A phenylalanine sits among lysines and a histidine near the start of our target, serine acetyltransferase from Enterobacterales. It belongs to a helix that continues through alanines and leucines, with loops and short strands completing the site. The binder is a 63-residue minibinder with two helices joined by a loop.

Target: MSKKHHFKLAARRLHLQLVSAFNVDVMLGAKIGYNPRIHHFSNVVISKFSDIGDNLSIKQGVTIGVKSLDAHNYALKIGHNVDIGANSCIISNQIIIGNNVTIGAQSLVLHNIPSDTVYKNKITPVYTSKPSQPEHQETQPFVTGNATKEAPRTA

Starting binder: MRRAAEFSEEGRLEFAQFMILLSVVQGRPPLVETNYNALTEEELDRYLAEYLREERRRRRRRR

Computed backbone of the complex, before any changes:
Amino acid sequence: MSKKHHFKLAARRLHLQLVSAFNVDVMLGAKIGYNPRIHHFSNVVISKFSDIGDNLSIKQGVTIGVKSLDAHNYALKIGHNVDIGANSCIISNQIIIGNNVTIGAQSLVLHNIPSDTVYKNKITPVYTSKPSQPEHQETQPFVTGNATKEAPRTA
Amino acid sequence: MRRAAEFSEEGRLEFAQFMILLSVVQGRPPLVETNYNALTEEELDRYLAEYLREERRRRRRRR
């Protein structure tokens, strides 16, 4: 009797500690299986409607949550061996994510993902060189030996 | 119907889950059993007693 009260009180205090010290909010009521891993914690939210299997792997900035609080049927089902990349969001009132799923960083997941899937954005970065900045190096007006020389730049 | 009510049955399960999660974020080894549903009543009582002892020690140091 008193032991059950102490367990509940300790759980609430541990939840508060997790939120306040580490900014990881696994809400009371969330179910997470064995061997969870949280890499680079901070700004993690897992809804109380979550039922997550074993070997969850998540990084910072992950949200598993619902779209609204005014629905009646919430079920966030996530299978075993799911890896969720940084700053990804799974947002739905009802969703099923299968087993052995990898979700790439910065993903927005709104719909079911079948087992054995890699879900990720297609990103095509653009790389443009900056104009050279004069470094603090001495320019030599000529080369008559073994030193490297560069002519002064003209704008 | 089996809703989330089973997690509310036992403060022990919630305590074990958060102890494991806290160990994970602190980079400490998890509980001896990674399956918190397999922990015995004696193991849970031991972890609770250690938690309460650490809480008292931490409050004294905060002064």
């Amino acid at each position: 009797m008193s032991k059950k009260h102490h367990f509940k009180l300790a759980a609430r205090r541990l939840h508060l500690q997790l939120v306040s010290a580490f900014n990881v909010d696994v809400m009371l009521g969330a179910k997470i299986g064995y061997n969870p891993r949280i890499h680079h914690f901070s700004n993690v939210v897992i809804s109380k409607f979550s039922d997550i299997g074993d070997n969850l792997s998540i990084k910072q900035g992950v949200t598993i949550g619902v779209k609204s609080l005014d629905a009646h049927n919430y079920a966030l089902k996530i299978g075993h061996n799911v890896d969720i990349g940084a700053n990804s969001c799974i947002i739905s009132n009802q969703i099923i994510i299968g087993n052995n799923v990898t979700i790439g960083a910065q993903s927005l997941v709104l719909h079911n993902i079948p087992s054995d899937t890699v879900y990720k954005n297609k990103i095509t970065p653009v790389y443009t060189s900056k104009p050279s900045q004069p470094e603090h190096q001495e320019t030599q007006p000529f080369v008559t030996g073994n030193a490297t020389k560069e002519a002064p730049r003209t704008a | 119907m089996r809703r989330a009510a089973e997690f509310s049955e036992e403060g022990r399960l919630e305590f074990a889950q958060f102890m494991i999660l806290l160990s994970v974020v602190q980079g400490r080894p998890p509980l001896v059993e990674t399956n918190y549903n397999a922990l015995t009543e004696e193991e849970l009582d031991r972890y609770l007693a250690e938690y309460l002892r650490e809480e008292r020690r931490r409050r004294r140091r905060r002064r």

Every structure and outcome here is a computed prediction for the interface, and none is measured.

Initially, the binder's first helix lays Phe15, Phe18, Leu21, Leu22 and Val25 along a hydrophobic stretch running from target Phe7 through Leu14 and Leu18 to Phe22. Its second helix also rests on the target helix. Each round edits the parent sequence, the best design so far, and is compared with it. Edits always name binder residues.

## Round 1

Gln26Val + Thr34Ser lowers predicted affinity. Binder Gln26 lies against target Phe22, while Thr34, in the binder's loop, grazes target Tyr34. The shorter valine might not reach the ring, but the variant has no reliable pose in which to check. The parent sequence stays.

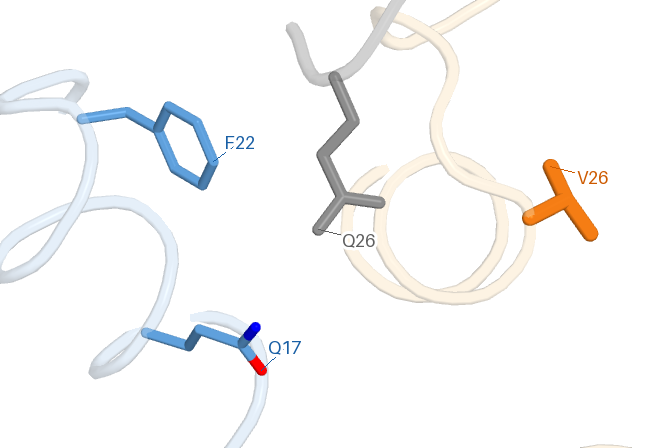
Gln26Val overlaid on the earlier pose, with the old side chain gray, the new one orange, and target Gln17 and Phe22 blue. Each close-up shows one of several predicted models, with close polar atoms joined by dashes; the text counts only contacts that most of the models share.

## Round 2

Arg3Lys + Leu22Gln + Tyr51His is predicted to bind worse and is dropped. Binder Leu22 rests on target Gln17, Leu18 and Phe22, and Tyr51 on target Ala10 and Leu14, whereas Arg3 has no lasting contact. The new pose is uncertain, but more polar side chains plausibly suit these greasy surfaces poorly.

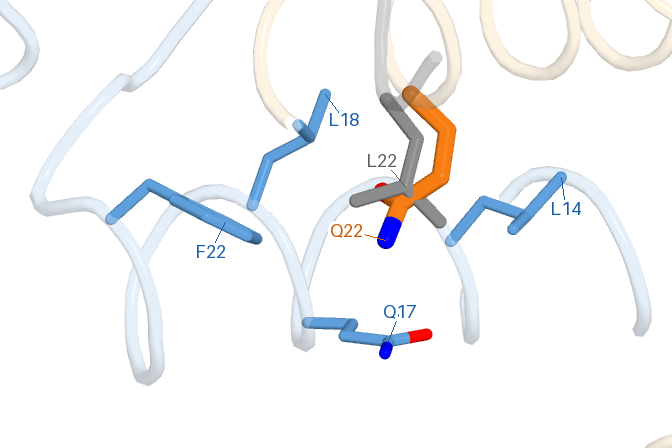
Leu22Gln beside target Leu14, Gln17, Leu18 and Phe22.

## Round 3

With Ala16Phe + Thr34Arg + Glu41Asn, predicted affinity is higher, and this becomes the parent sequence. None of the new side chains holds a steady target contact. Elsewhere, binder Phe7 gains packing on target Leu28, and Met19 loosens from target Leu14. The contacts do not clearly explain the gain.

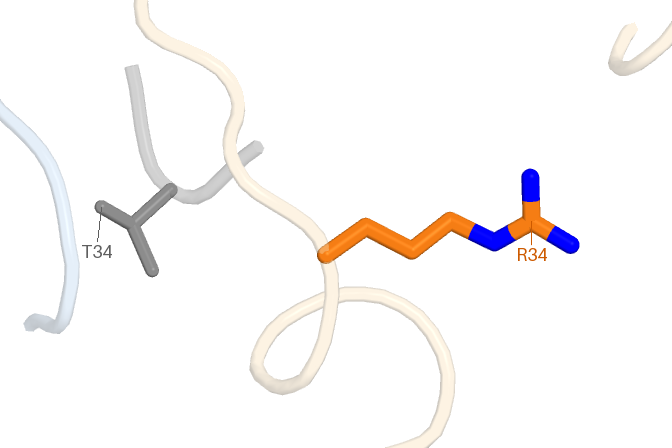
Thr34Arg, with the old binder overlaid on the new pose and no target residue near enough to draw.

## Round 4

The predicted effect of Phe15Tyr + Leu21Tyr + Asp45Gly is strongly negative, so the parent sequence stands. Binder Phe15 covers target Phe7, Ala10 and Leu14, and Leu21 meets target Leu18, Val26 and Pro36. Tyrosines could bury hydroxyls in both nonpolar patches, while glycine removes Asp45's salt bridge to target Lys3. No dependable pose separates these possibilities.

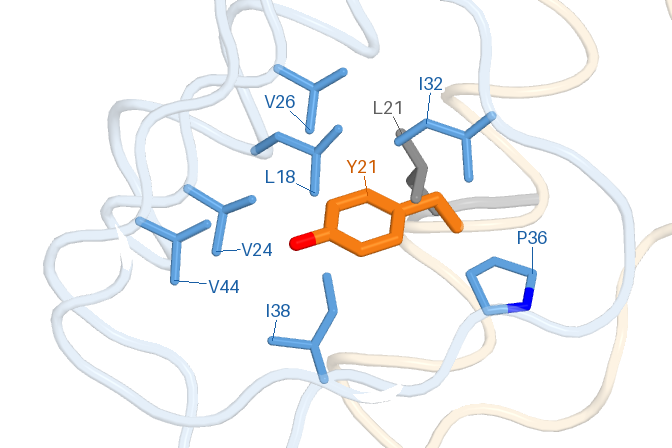
Leu21Tyr overlaid on the earlier pose, near target Leu18, Val26, Ile32 and Pro36.

## Round 5

Val25Leu + Leu44Val + Leu52Met is predicted to bind far worse and is discarded. Binder Val25 nestles among target Leu18, Phe22 and Phe41. On the second helix, Leu44 touches target Phe7 and Leu52 touches target His6. All the replacements are hydrophobic, so shape may be the problem, though the variant's placement is unresolved.

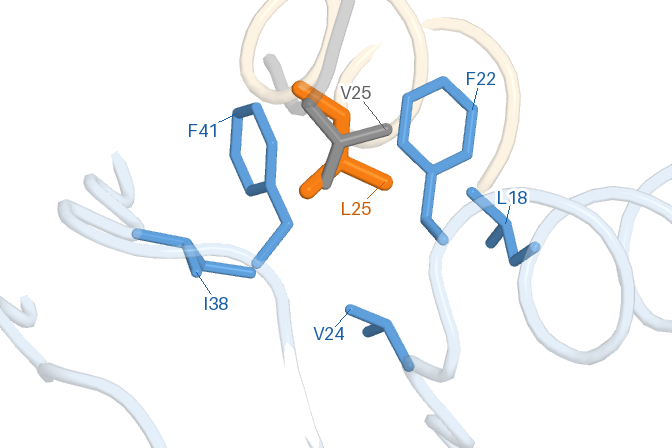
Val25Leu among target Leu18, Phe22, Val24, Ile38 and Phe41.

## Round 6

Predicted affinity falls steeply with Phe15His + Phe18Met + Leu48Gln, which is not kept. Binder Phe18 occupies a pocket lined by target Ala11, Leu14, His15, Leu18, Val26 and Leu28, and Leu48 lies on target His6 and Phe7. Losing that ring while making positions 15 and 48 polar probably erodes the hydrophobic core. No trustworthy pose emerges.

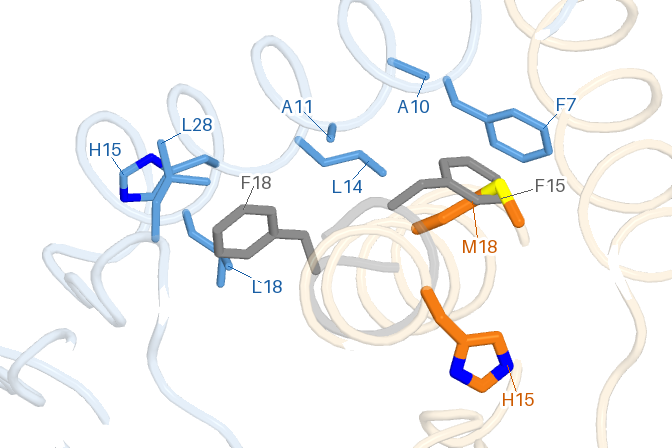
Phe18Met and Phe15His overlaid on the earlier pose, near target Phe7, Leu14, Leu18 and Leu28.

## Round 7

Phe7Gly + Gln26Met + Tyr36Ala has a large negative predicted effect and is set aside. The binder's Phe7 leans on target Lys8, Arg12 and Leu28, and Gln26 on target Phe22; Tyr36 has no stable contact in this parent sequence. Glycine offers no side chain and may loosen the helix, but the uncertain pose leaves the cause open.

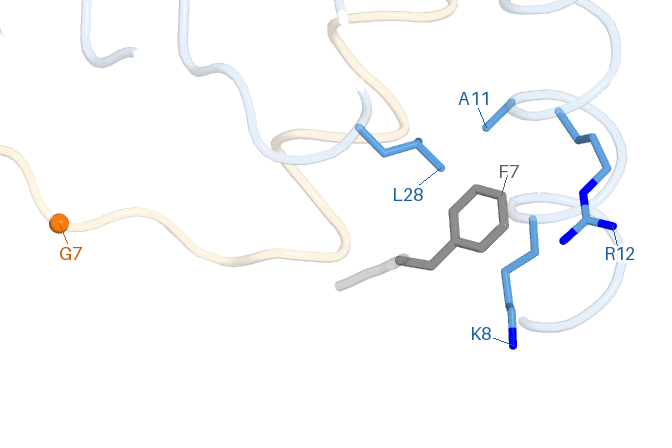
Phe7Gly overlaid on the earlier pose, beside target Lys8, Ala11, Arg12 and Leu28.

## Round 8

Gly11Ala + Met19Leu is predicted to bind better, and both edits are carried forward. Binder Leu19 packs against target Leu14, which methionine only brushed. Binder Ala11, like the glycine, touches the target helix lightly, now at Lys4, Phe7 and Lys8. Binder Tyr36 also regains a hydrogen bond to the target's Ile32 backbone, although binder Phe7 leaves target Leu28. Better packing and alanine's preference for helices could both contribute.

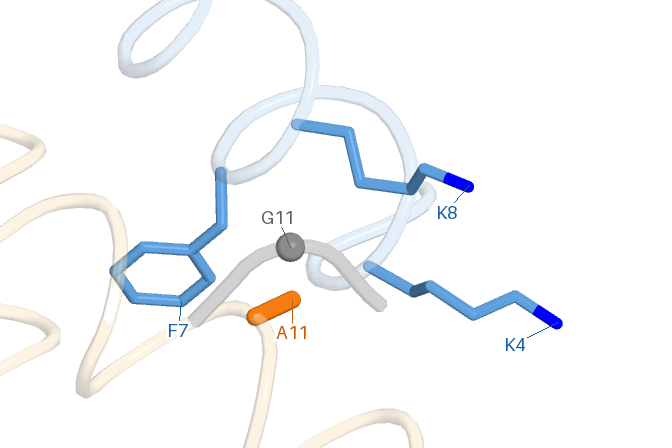
Gly11Ala facing target Lys4, Phe7 and Lys8.

## Round 9

Ala11Ile + Glu33Tyr gives much lower predicted affinity and is rejected. Binder Ile11 presses on target Phe7, while Tyr33 loses the glutamate's faint touch on target Tyr34. A branched side chain may be too bulky where the helices approach closely, so added contact need not mean a better fit. Neither edit is tested alone.

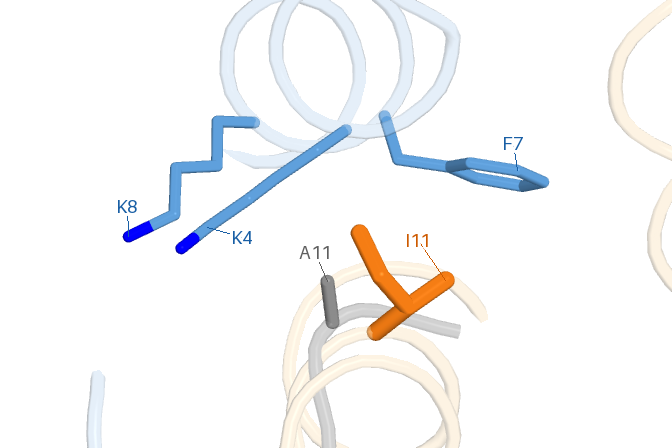
Ala11Ile facing target Lys4, Phe7 and Lys8.

## Round 10

For Ile20Val + Tyr36Asp + Leu44Asn, the predicted effect is sharply negative, leaving the parent sequence unchanged. Binder Ile20 sits on target Pro36, Tyr36 contacts target Gly33 and the Ile32 backbone, and Leu44 skims target Phe7. The shorter replacements might fall short of these partners, though the variant cannot be placed reliably.

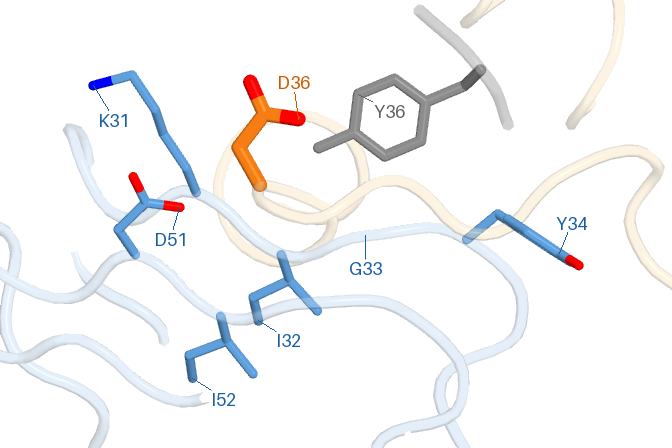
Tyr36Asp overlaid on the earlier pose, near target Lys31, Ile32, Gly33 and Tyr34.

## Round 11

Arg12Ala + Leu48Tyr is expected to bind much worse and is not retained. Binder Arg12 lies near the like charge of target Lys3 but also packs on target Phe7, so alanine would remove a contact along with any repulsion. Tyrosine adds bulk and a hydroxyl where Leu48 meets target His6 and Phe7. The pose is too doubtful to show which matters.

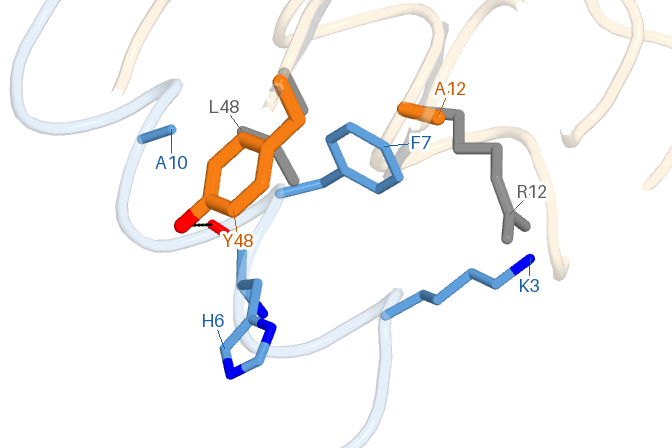
Leu48Tyr and Arg12Ala near target Lys3, His6, Phe7 and Ala10.

## Round 12

Predicted affinity is far lower with Gln17Arg + Arg59Tyr, and the parent sequence remains. Binder Gln17 hydrogen-bonds to the target backbone at Ala30 and Ile32, while Arg59 only grazes target Arg13. Glutamine's amide both donates and accepts hydrogen bonds, whereas the longer arginine only donates. That mismatch is a plausible cause, with no firm pose to confirm it.

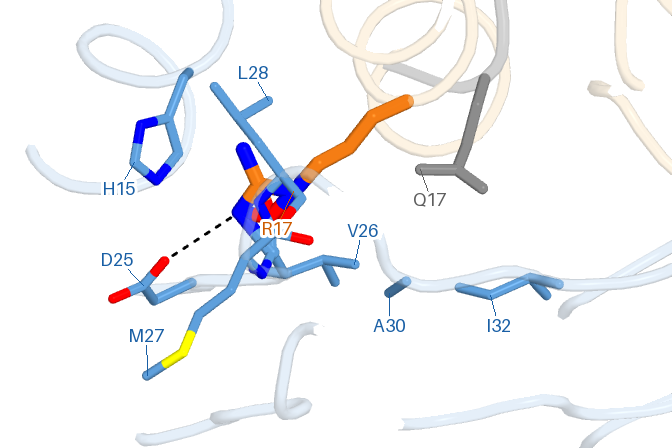
Gln17Arg near target Val26, Met27, Leu28, Ala30 and Ile32.

## Round 13

Phe7Tyr + Asn35Ala produces a large drop in predicted affinity and is abandoned. The binder's Phe7 now rests on target Lys4 and Lys8, and Asn35 on target Tyr34. Alanine could lose that contact or reshape the binder's loop. With the new pose undetermined, the contacts explain little.

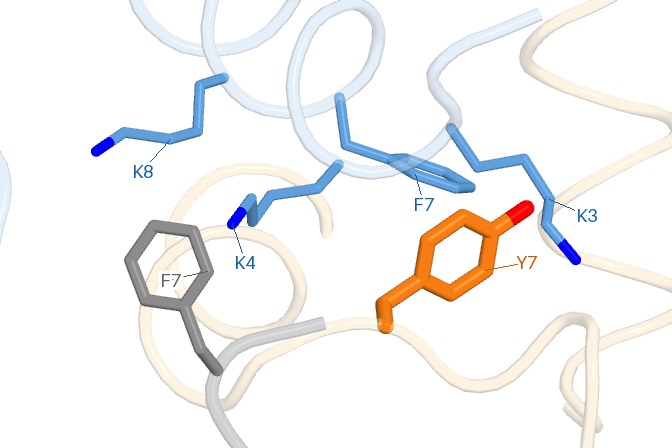
Phe7Tyr overlaid on the earlier pose, beside target Lys3, Lys4, Phe7 and Lys8.

## Round 14

The predicted effect of Phe7Glu + Ser8Leu + Leu48Phe is positive, making this the new parent sequence. Binder Glu7 replaces packing on the lysines with a salt bridge to target Lys4. Leu8 reaches target Lys3, Lys4 and Phe7, where serine had no steady contact. Phe48 keeps target His6 and Phe7 and adds Ala10. Binder Tyr36 loses its hydrogen bond, but charge pairing and fuller cover of target Phe7 may together outweigh that.

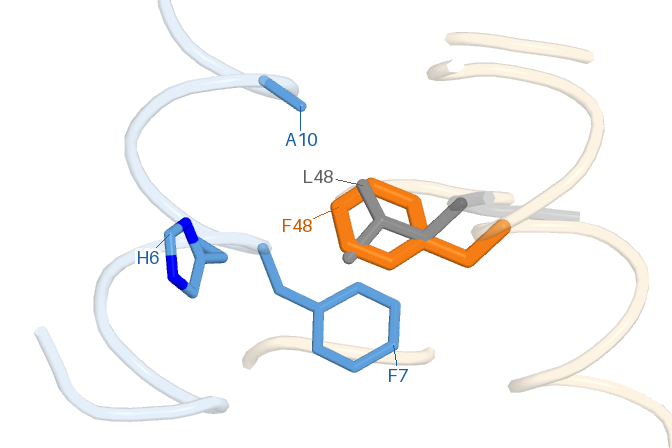
Leu48Phe against target His6, Phe7 and Ala10.

## Round 15

Phe15Leu + Leu19Met + Val25Leu is predicted to bind worse and goes no further. Binder Leu15 keeps the ring's partners and adds target Ala11, while Met19 still meets target Leu14. Leu25 gives up target Leu18 for Val24 and Ile38, and the binder's own Val24 loses target Ile38. As in round 5, leucine may be oversized here, though both times it arrives with other edits.

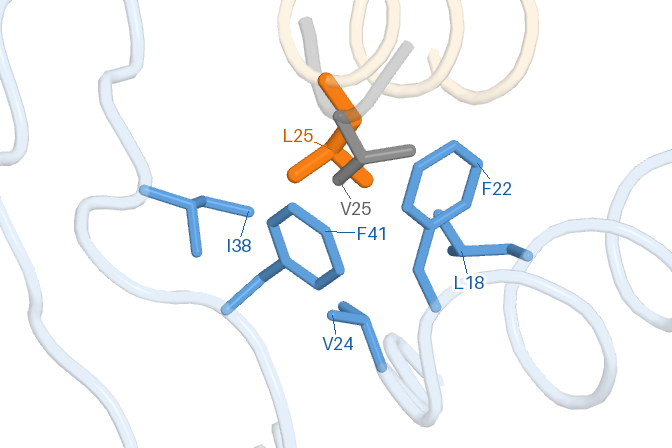
Val25Leu among target Leu18, Phe22, Val24, Ile38 and Phe41.

## Round 16

Ile20Gln + Glu33Gly leaves predicted affinity essentially unchanged, so the parent sequence is kept. Binder Gln20 trades isoleucine's packing on target Pro36 for light touches on target Tyr34, Asn35 and Pro36. Binder Gly33 gains a backbone hydrogen bond to target Tyr34, and binder Val24 picks up Pro36. Gains and losses may cancel.

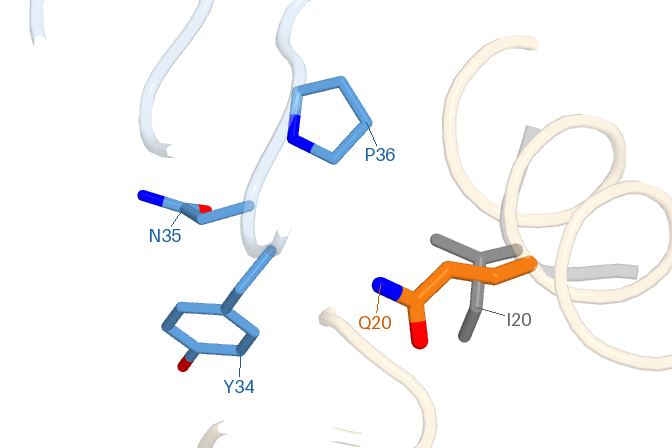
Ile20Gln beside target Tyr34, Asn35 and Pro36.

## Round 17

With Arg12His + Phe18Trp + Tyr51Leu, predicted affinity is much lower, and the edits are dropped. Tryptophan may overfill binder Phe18's pocket among target Leu14, His15, Leu18, Val26 and Leu28. The other edits could disturb Arg12's contact with target Phe7 and Tyr51's with target Leu14. No convincing pose is found.

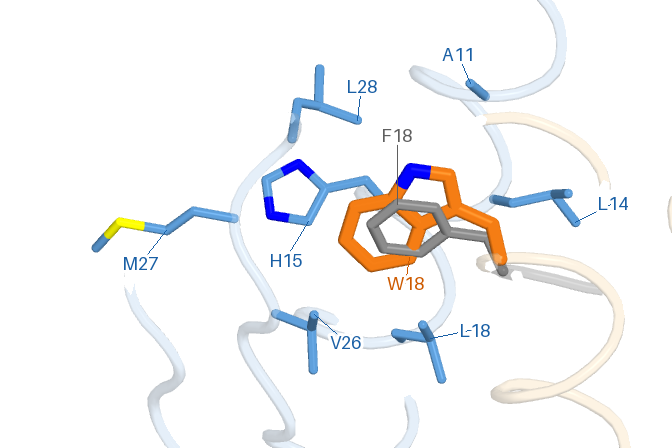
Phe18Trp near target Leu14, His15, Leu18, Val26 and Leu28.

## What the predictions favor

The best design comes from round 14 and includes the edits of rounds 3 and 8. It has a confidently modelled interface and is predicted to bind far better than the start.

Final binder: MRRAAEELEEARLEFFQFLILLSVVQGRPPLVERNYNALTNEELDRYFAEYLREERRRRRRRR

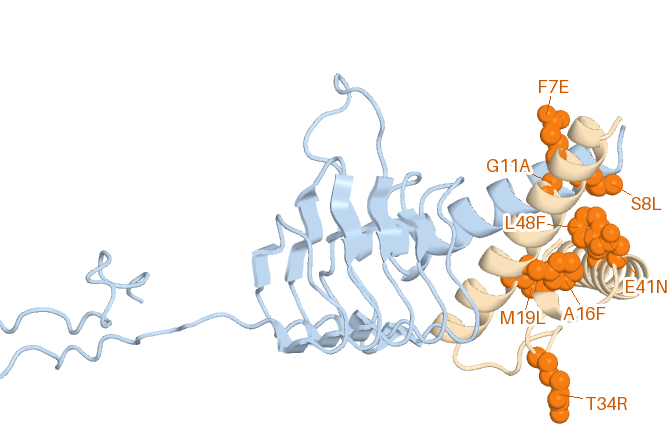
The final complex, with the target pale blue, the binder pale orange and side chains that differ from the start as orange spheres.

The predictions favor a closely fitted hydrophobic face: binder Phe15 and Phe18 around target Leu14, Leu19 beside them, and Leu21, Leu22 and a compact Val25 covering target Val26, Leu18 and Phe22. Target Phe7 appears to suit nonpolar cover from binder Leu8 and Phe48, with a small alanine at binder position 11.

At the edges, the favored design pairs binder Glu7 and Asp45 with target Lys4 and Lys3. Binder Gln17 hydrogen-bonds to the target backbone at Ala30 and Ile32, and Glu14 does so at Gly29.

Since edits always come in groups, single-position preferences remain inferences. The predictions argue against polar groups at binder positions 15, 22 and 48, extra bulk at 11, 21 and 25, and replacing Gln17's amide or Phe18's ring.